Edits to a minibinder against a cupin domain-containing protein

The target is a cupin domain-containing protein.

Target sequence: MRIYTGDDGQSHFEDLDAPKEPVQRIATKPGEDLVFRTSVENSFSDWHNPSRRQYLFVIDGQMEVSVNDGASRLFRPGDVLLAEDMTGQGHVTKSVGGAYTSVSMGLPD

Starting binder sequence: SNDFEKERKLVDVLEPTISKQLGGDEDELQKALRDVFNQRVEDFRNDPSRETLQEALQAFVNLHIYIKSKRQ

Folding the sequences together gives this model.
Amino acid sequence: MRIYTGDDGQSHFEDLDAPKEPVQRIATKPGEDLVFRTSVENSFSDWHNPSRRQYLFVIDGQMEVSVNDGASRLFRPGDVLLAEDMTGQGHVTKSVGGAYTSVSMGLPD
Amino acid sequence: SNDFEKERKLVDVLEPTISKQLGGDEDELQKALRDVFNQRVEDFRNDPSRETLQEALQAFVNLHIYIKSKRQ
């Protein structure tokens, strides 16, 4: 699942394009850290943009992401979010049913 | 710690996710993507490093997206 900023300044969800070959390189910044994050229980992160273009992997718990038009997506362990809504209103993130743990992998601009 | 404990937990979560999503006949590209992911996971487990971990994560993303695209 991808989240990006539309021409309306709002975040939108989009399915990612399927790979067409067995090895497809994802460019990463050399030396950029993977960021492990643990939320508090019942966490709520009001409207914000990601700190960087990144893949986010949910490893424990459940994370819900909501956008301005009322659309939301629930991310469970093993789900992946490509966060690219670097501008505009951004999105809201909250934990569901307890704390969640995630890992982010930074991408080049 | 530099023993990559959190990173191993990540891989341990991602690997079964693929198994849970296998519900039908696997085409040639899906098998190739799965073989790459399995090799990268083995590479990380044999030589834990930032590089081997990132290779496993890239392979997971590609395989995960492909499997999801076939289901819906």

All structures and binding effects here are model predictions, and experiments might show something different.

The mutant L10Y/L33Y is disfavored by the calculation relative to the starting design, which remains the baseline. Binder L10, in helix 1, rests against target I59 and V103, while binder L33, in helix 2, lies against target loop residues P19 and P22. With both tyrosines present, the binder cannot be placed reliably. One of the larger rings may not fit, but this pair alone cannot tell us which.

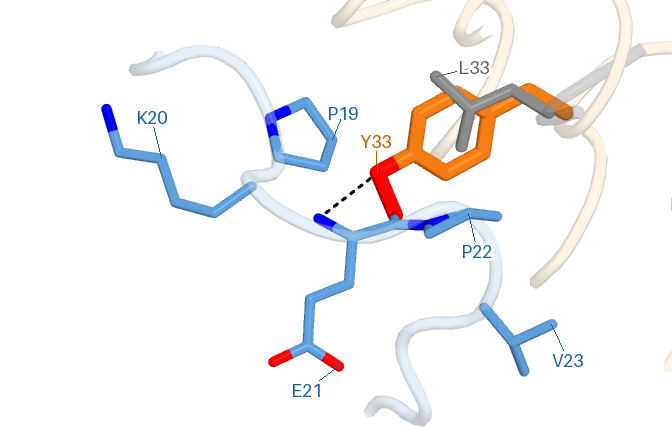
L33Y beside target P19 and P22, with the old side chain gray, the new one orange and target residues blue. In every panel, a dashed line is a polar contact in that particular model; the description keeps to bonds found in a majority of the models.

L57F/Q58N, in helix 3, is predicted to be harmful. Binder L57 sits among target L34, F57 and M105, and binder Q58 touches target I26 and hydrogen bonds to its backbone. The mutant has no dependable binding geometry. Phenylalanine could crowd the hydrophobic patch, or the shorter asparagine could fall short of the backbone.

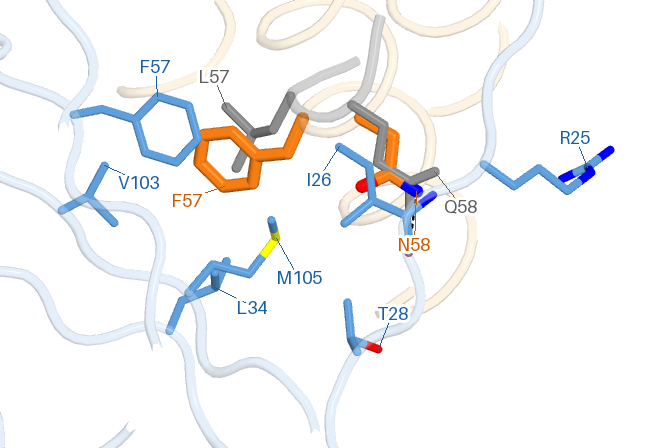
L57F/Q58N with target I26, L34, F57 and M105.

R50T is predicted to be harmless, though no help, so the baseline stays. In helix 3, binder R50 forms a salt bridge with target D33 and a hydrogen bond to the backbone of target E32, whereas threonine makes no lasting contact. These polar links apparently add little, perhaps because water competes well for the same groups.

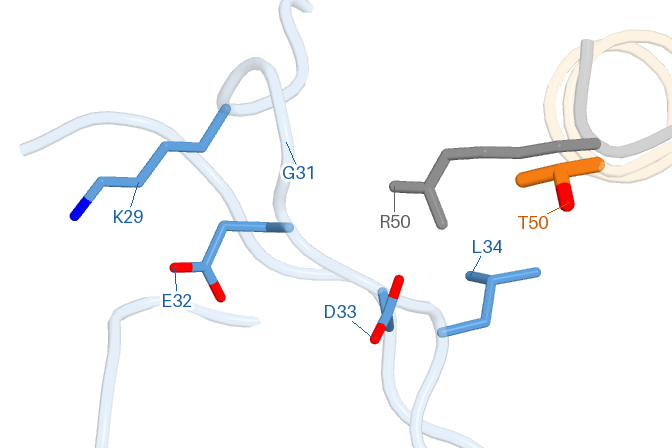
R50T near target E32 and D33.

L33V comes out level in the prediction and is not kept. The shorter valine still touches target P22 but no longer reaches target P19, which suggests that a small aliphatic group is enough here.

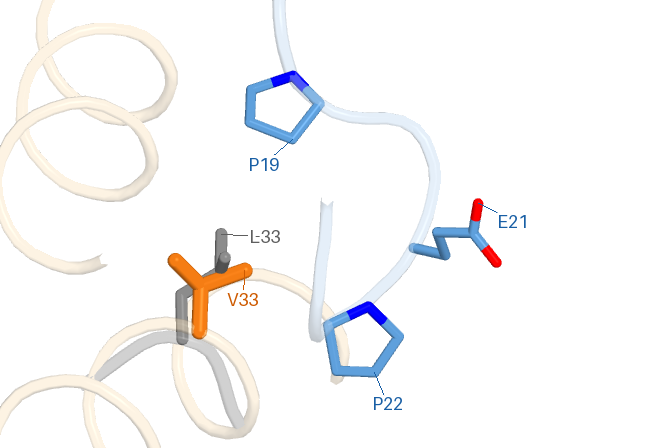
L33V with target P19, E21 and P22.

With L57F alone, the design is expected to be a weaker binder. The leucine's fit among target L34, F57 and M105 gives way to an uncertain placement of the whole binder, probably because the space is too tight for a rigid ring. This edit could account for the L57F/Q58N result, although the effect of Q58N itself is unknown.

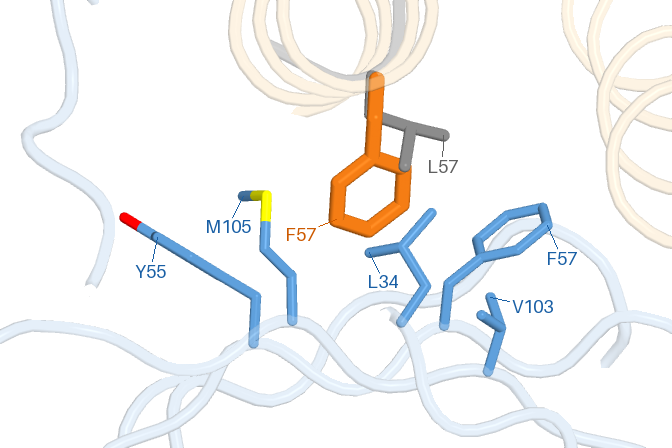
Binder edit L57F among target L34, F57 and M105.

L10Y alone is favored by the calculation and becomes the baseline. The tyrosine keeps the contact with target I59 and trades target V103 for target F36. Binder F4 and L53 also meet target F36, and binder L14 meets target I59, while binder K6, R50 and L57 lose target F36, E32 and M105, respectively. An aromatic ring plausibly covers these hydrophobic strands better than leucine does. By comparison, L33Y looks like the liability in L10Y/L33Y.

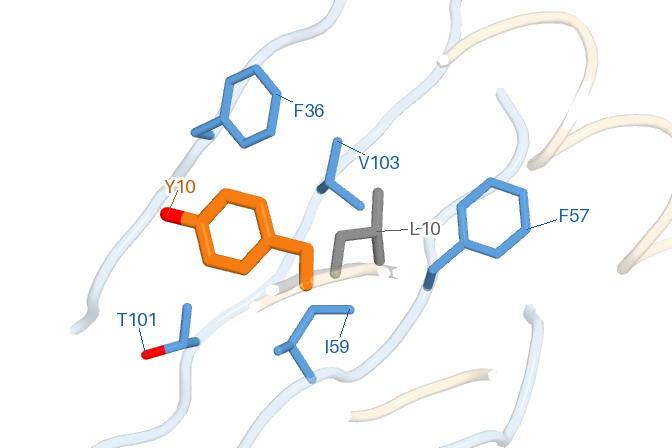
L10Y with target F36, I59 and V103.

On this baseline, the predicted effect of L53F is negative. Leucine and phenylalanine at this helix 3 position both touch target L34 and F36, so the ring finds no new partner. Contacts in helix 1 shift: binder F4 and Y10 lose target F36 and binder V13 loses target I59, while binder K6 gains target F36 and Y10 gains target F57 and V103. The new ring may be competing with the tyrosine for target F36.

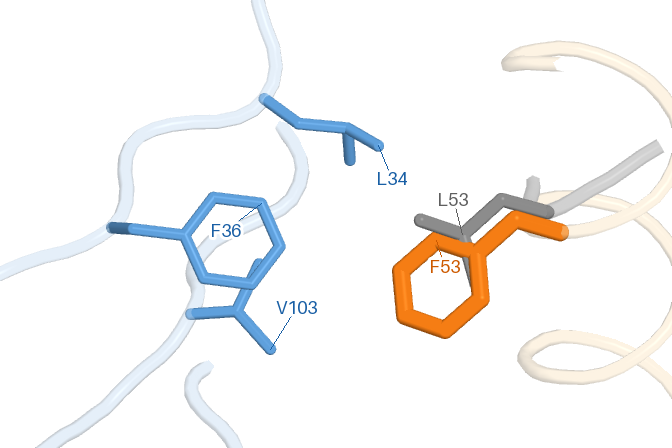
L53F beside target L34, F36 and V103.

L29Y/F60W comes out behind in the prediction. Binder L29, in helix 2, lies along target K20, E21 and P22; tyrosine gives up the first of these but hydrogen bonds to the backbone of target P19 and E21. In helix 3, binder W60 retains the phenylalanine's contacts with target F57, G78 and V80 and adds a hydrogen bond to that glycine's backbone. However, binder F4, L14 and T17 lose contacts. Accommodating the larger rings may loosen helix 1, though neither edit can be singled out.

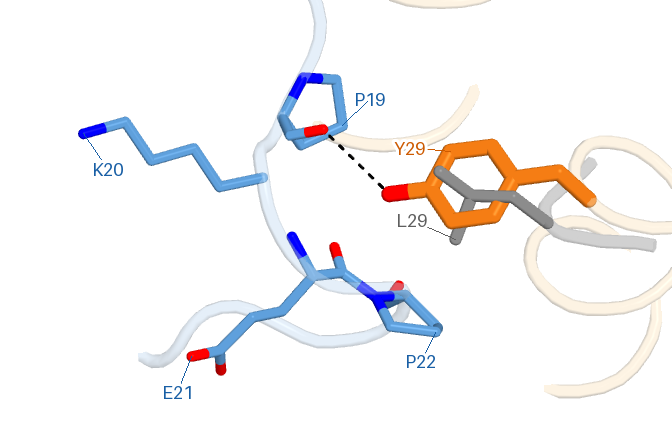
L29Y along target P19, K20, E21 and P22.

The calculation disfavors L53I. Isoleucine holds on to target L34 but loses target F36. Binder F4, L14 and Q54 also lose contacts, although binder K6 and Y10 gain some. A side chain branched next to the backbone may be the wrong shape to span both target residues, and it is also less suited to a helix.

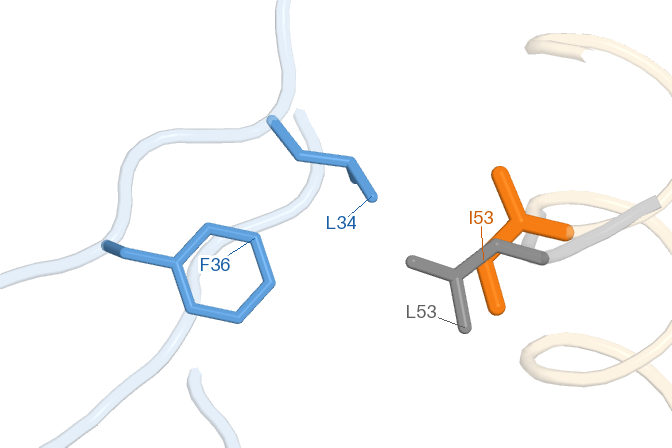
L53I with target L34 and F36.

F60Y is predicted to be helpful and joins L10Y in the baseline. The ring still sits against target F57, G78 and V80, and the tyrosine adds a hydrogen bond to the backbone of target G78. Binder T17 loses that glycine and binder N62 loses target P19, apparently at a tolerable cost. Tryptophan makes a similar bond in L29Y/F60W, so the advantage here may lie in gaining it with little added bulk, though L29Y clouds the comparison.

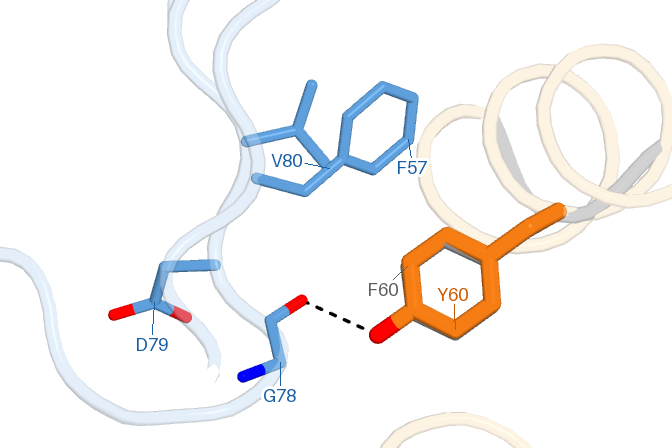
F60Y with target F57, G78 and V80.

For K6R, the predicted effect is negative. Binder K6, in helix 1, has no persistent partner in the baseline. Arginine reaches target F36 as binder F4 lets go of it, and binder Y10 picks up target T101 and V103. These contacts do not readily explain the decline.

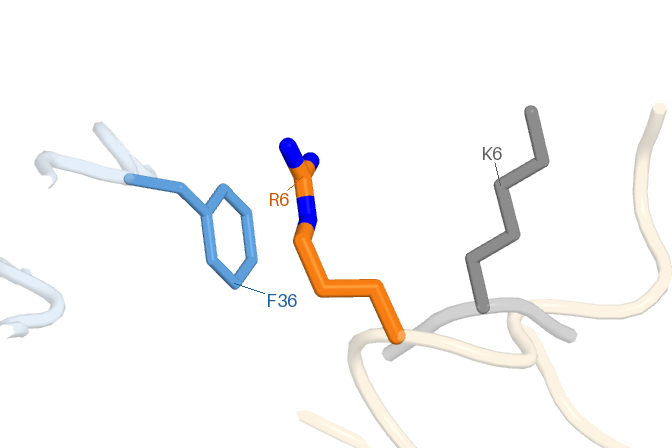
K6R next to target F36.

Made on the L10Y/F60Y baseline, L53F has a neutral predicted effect and is not carried forward. Either side chain touches target L34 and F36. Binder K6 replaces binder F4 against target F36, and binder Y10 gains target V103. This time Y10 also keeps target F36, which may be why the earlier penalty disappears.

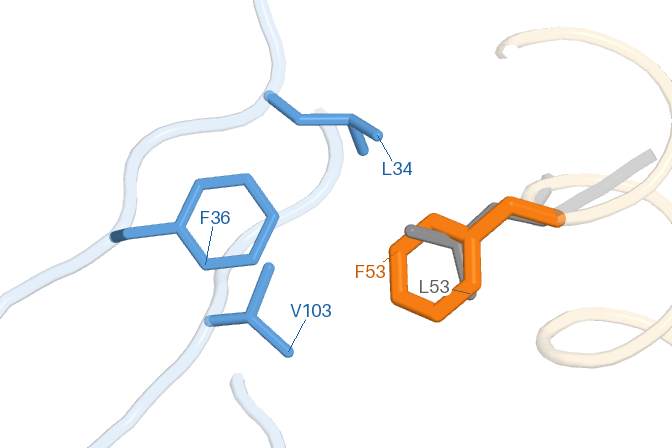
L53F with target L34, F36 and V103.

The mutant K6R/Q54K is expected to be a stronger binder, and both edits enter the baseline. Where binder Q54, in helix 3, touches only target L34, lysine extends along target T28, D33, L34 and M105 and forms a salt bridge with the aspartate. Binder R6 meets target F36, binder F4 and L53 lose it, and binder Y10 again gains target T101 and V103. Since K6R alone is disfavored on the same baseline, Q54K appears to supply the gain, at least alongside R6. Its long hydrocarbon stem and positive tip plausibly suit a hydrophobic surface bordered by an acid.

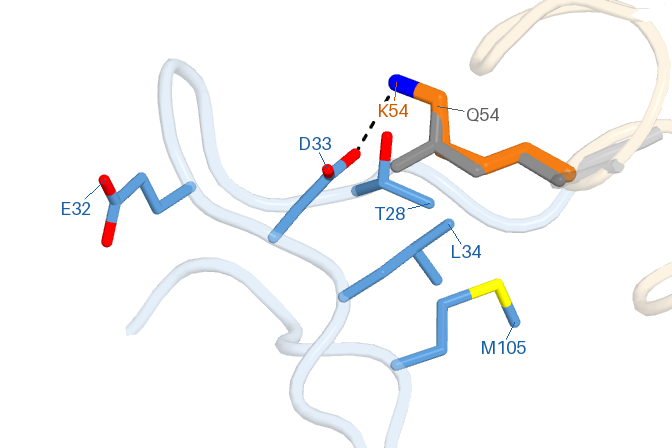
Q54K among target T28, D33, L34 and M105.

E7W/Q58E is predicted to be harmful. In helix 1, tryptophan touches target F36, just as the original glutamate does. Binder E58 preserves the backbone hydrogen bond to target I26 and gains a salt bridge with target R25, but loses target M105. Binder L53 and N62 regain target F36 and P19, respectively. The contacts leave the result unexplained, and the two edits cannot be separated. A new salt bridge is no guarantee of a better design.

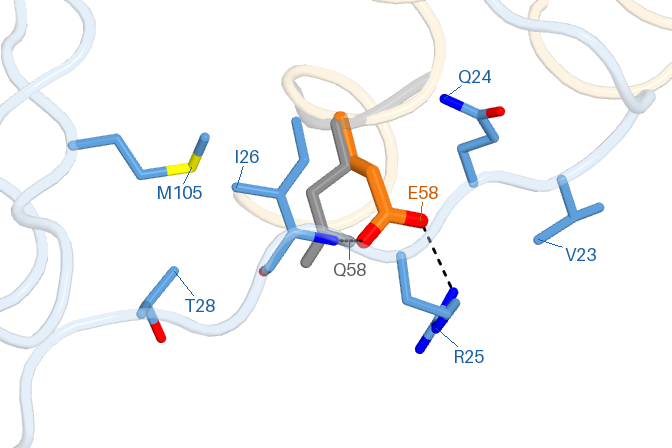
Q58E near target R25, I26 and M105.

With K6R/Q54K now in place, L53F comes out ahead in the prediction and is added to the baseline. Here the leucine touches only target L34. Phenylalanine keeps that contact and restores the one with target F36, while binder R50 also settles against target L34. The same edit has thus been negative, neutral and positive in different backgrounds. A reasonable inference is that the larger ring pays off only when leucine no longer reaches target F36.

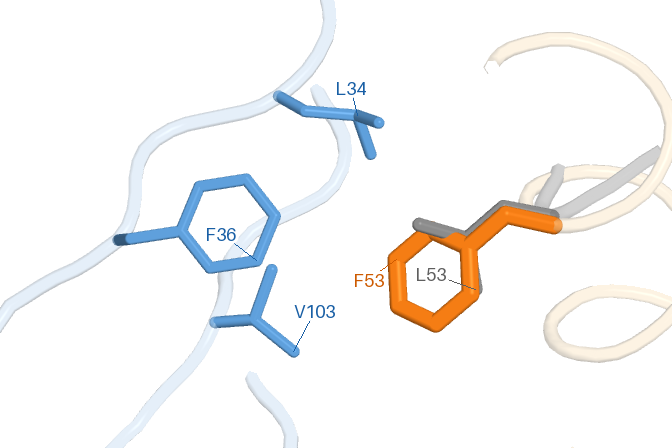
L53F alongside target L34, F36 and V103.

L14R is strongly disfavored by the calculation. Binder L14, in helix 1, leans on target I59, and with arginine there the model finds no trustworthy arrangement of the complex. The likely cause is a long, charged side chain forced against a hydrophobic surface.

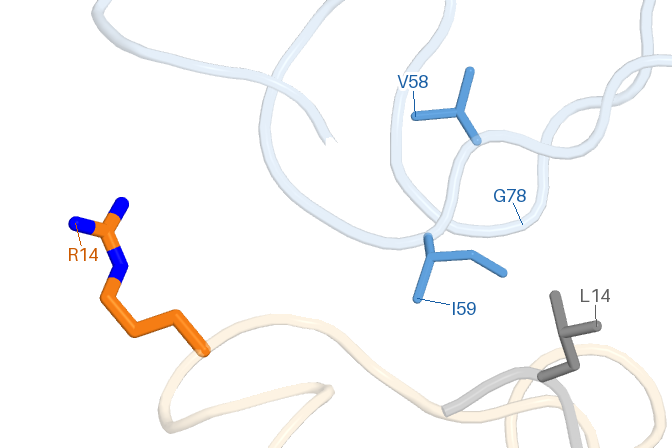
L14R, laid onto the baseline's pose, near target V58, I59 and G78.

The best design carries K6R/L10Y/L53F/Q54K/F60Y. It comes out far ahead of the start in the prediction, and its interface is modelled with confidence.

Final binder sequence: SNDFERERKYVDVLEPTISKQLGGDEDELQKALRDVFNQRVEDFRNDPSRETFKEALQAYVNLHIYIKSKRQ

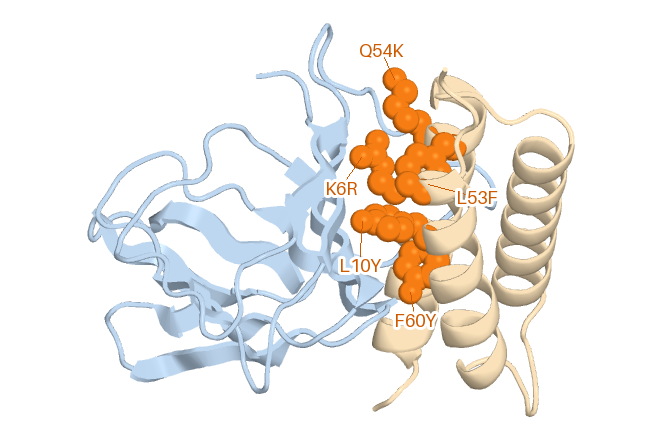
The whole final complex, with the target pale blue, the binder pale orange and side chains that differ from the start as orange spheres.

Against this target, the predictions favor closely fitted hydrophobic cover over the strands. In binder helix 1, that means tyrosine at 10 over target F36, I59 and V103, and leucine at 14 against target I59. In helix 3, it means leucine at 57 against target F57, tyrosine at 60 bonded to the backbone of target G78, and lysine at 54 paired with target D33. Phenylalanine at 53, spanning target L34 and F36, is favored only once K6R/Q54K is present. The best design also retains glutamine at 58 for the backbone of target I26 and aliphatic residues along the loop around target P22, where leucine or valine serves at binder position 33.

The predictions argue against arginine at binder position 14 above all, and also against phenylalanine at 57, isoleucine at 53, K6R without Q54K and, by inference, tyrosine at 33. They favor added bulk and polar bonds only where these suit the surrounding packing, so an edit is worth testing again once its neighbors have changed.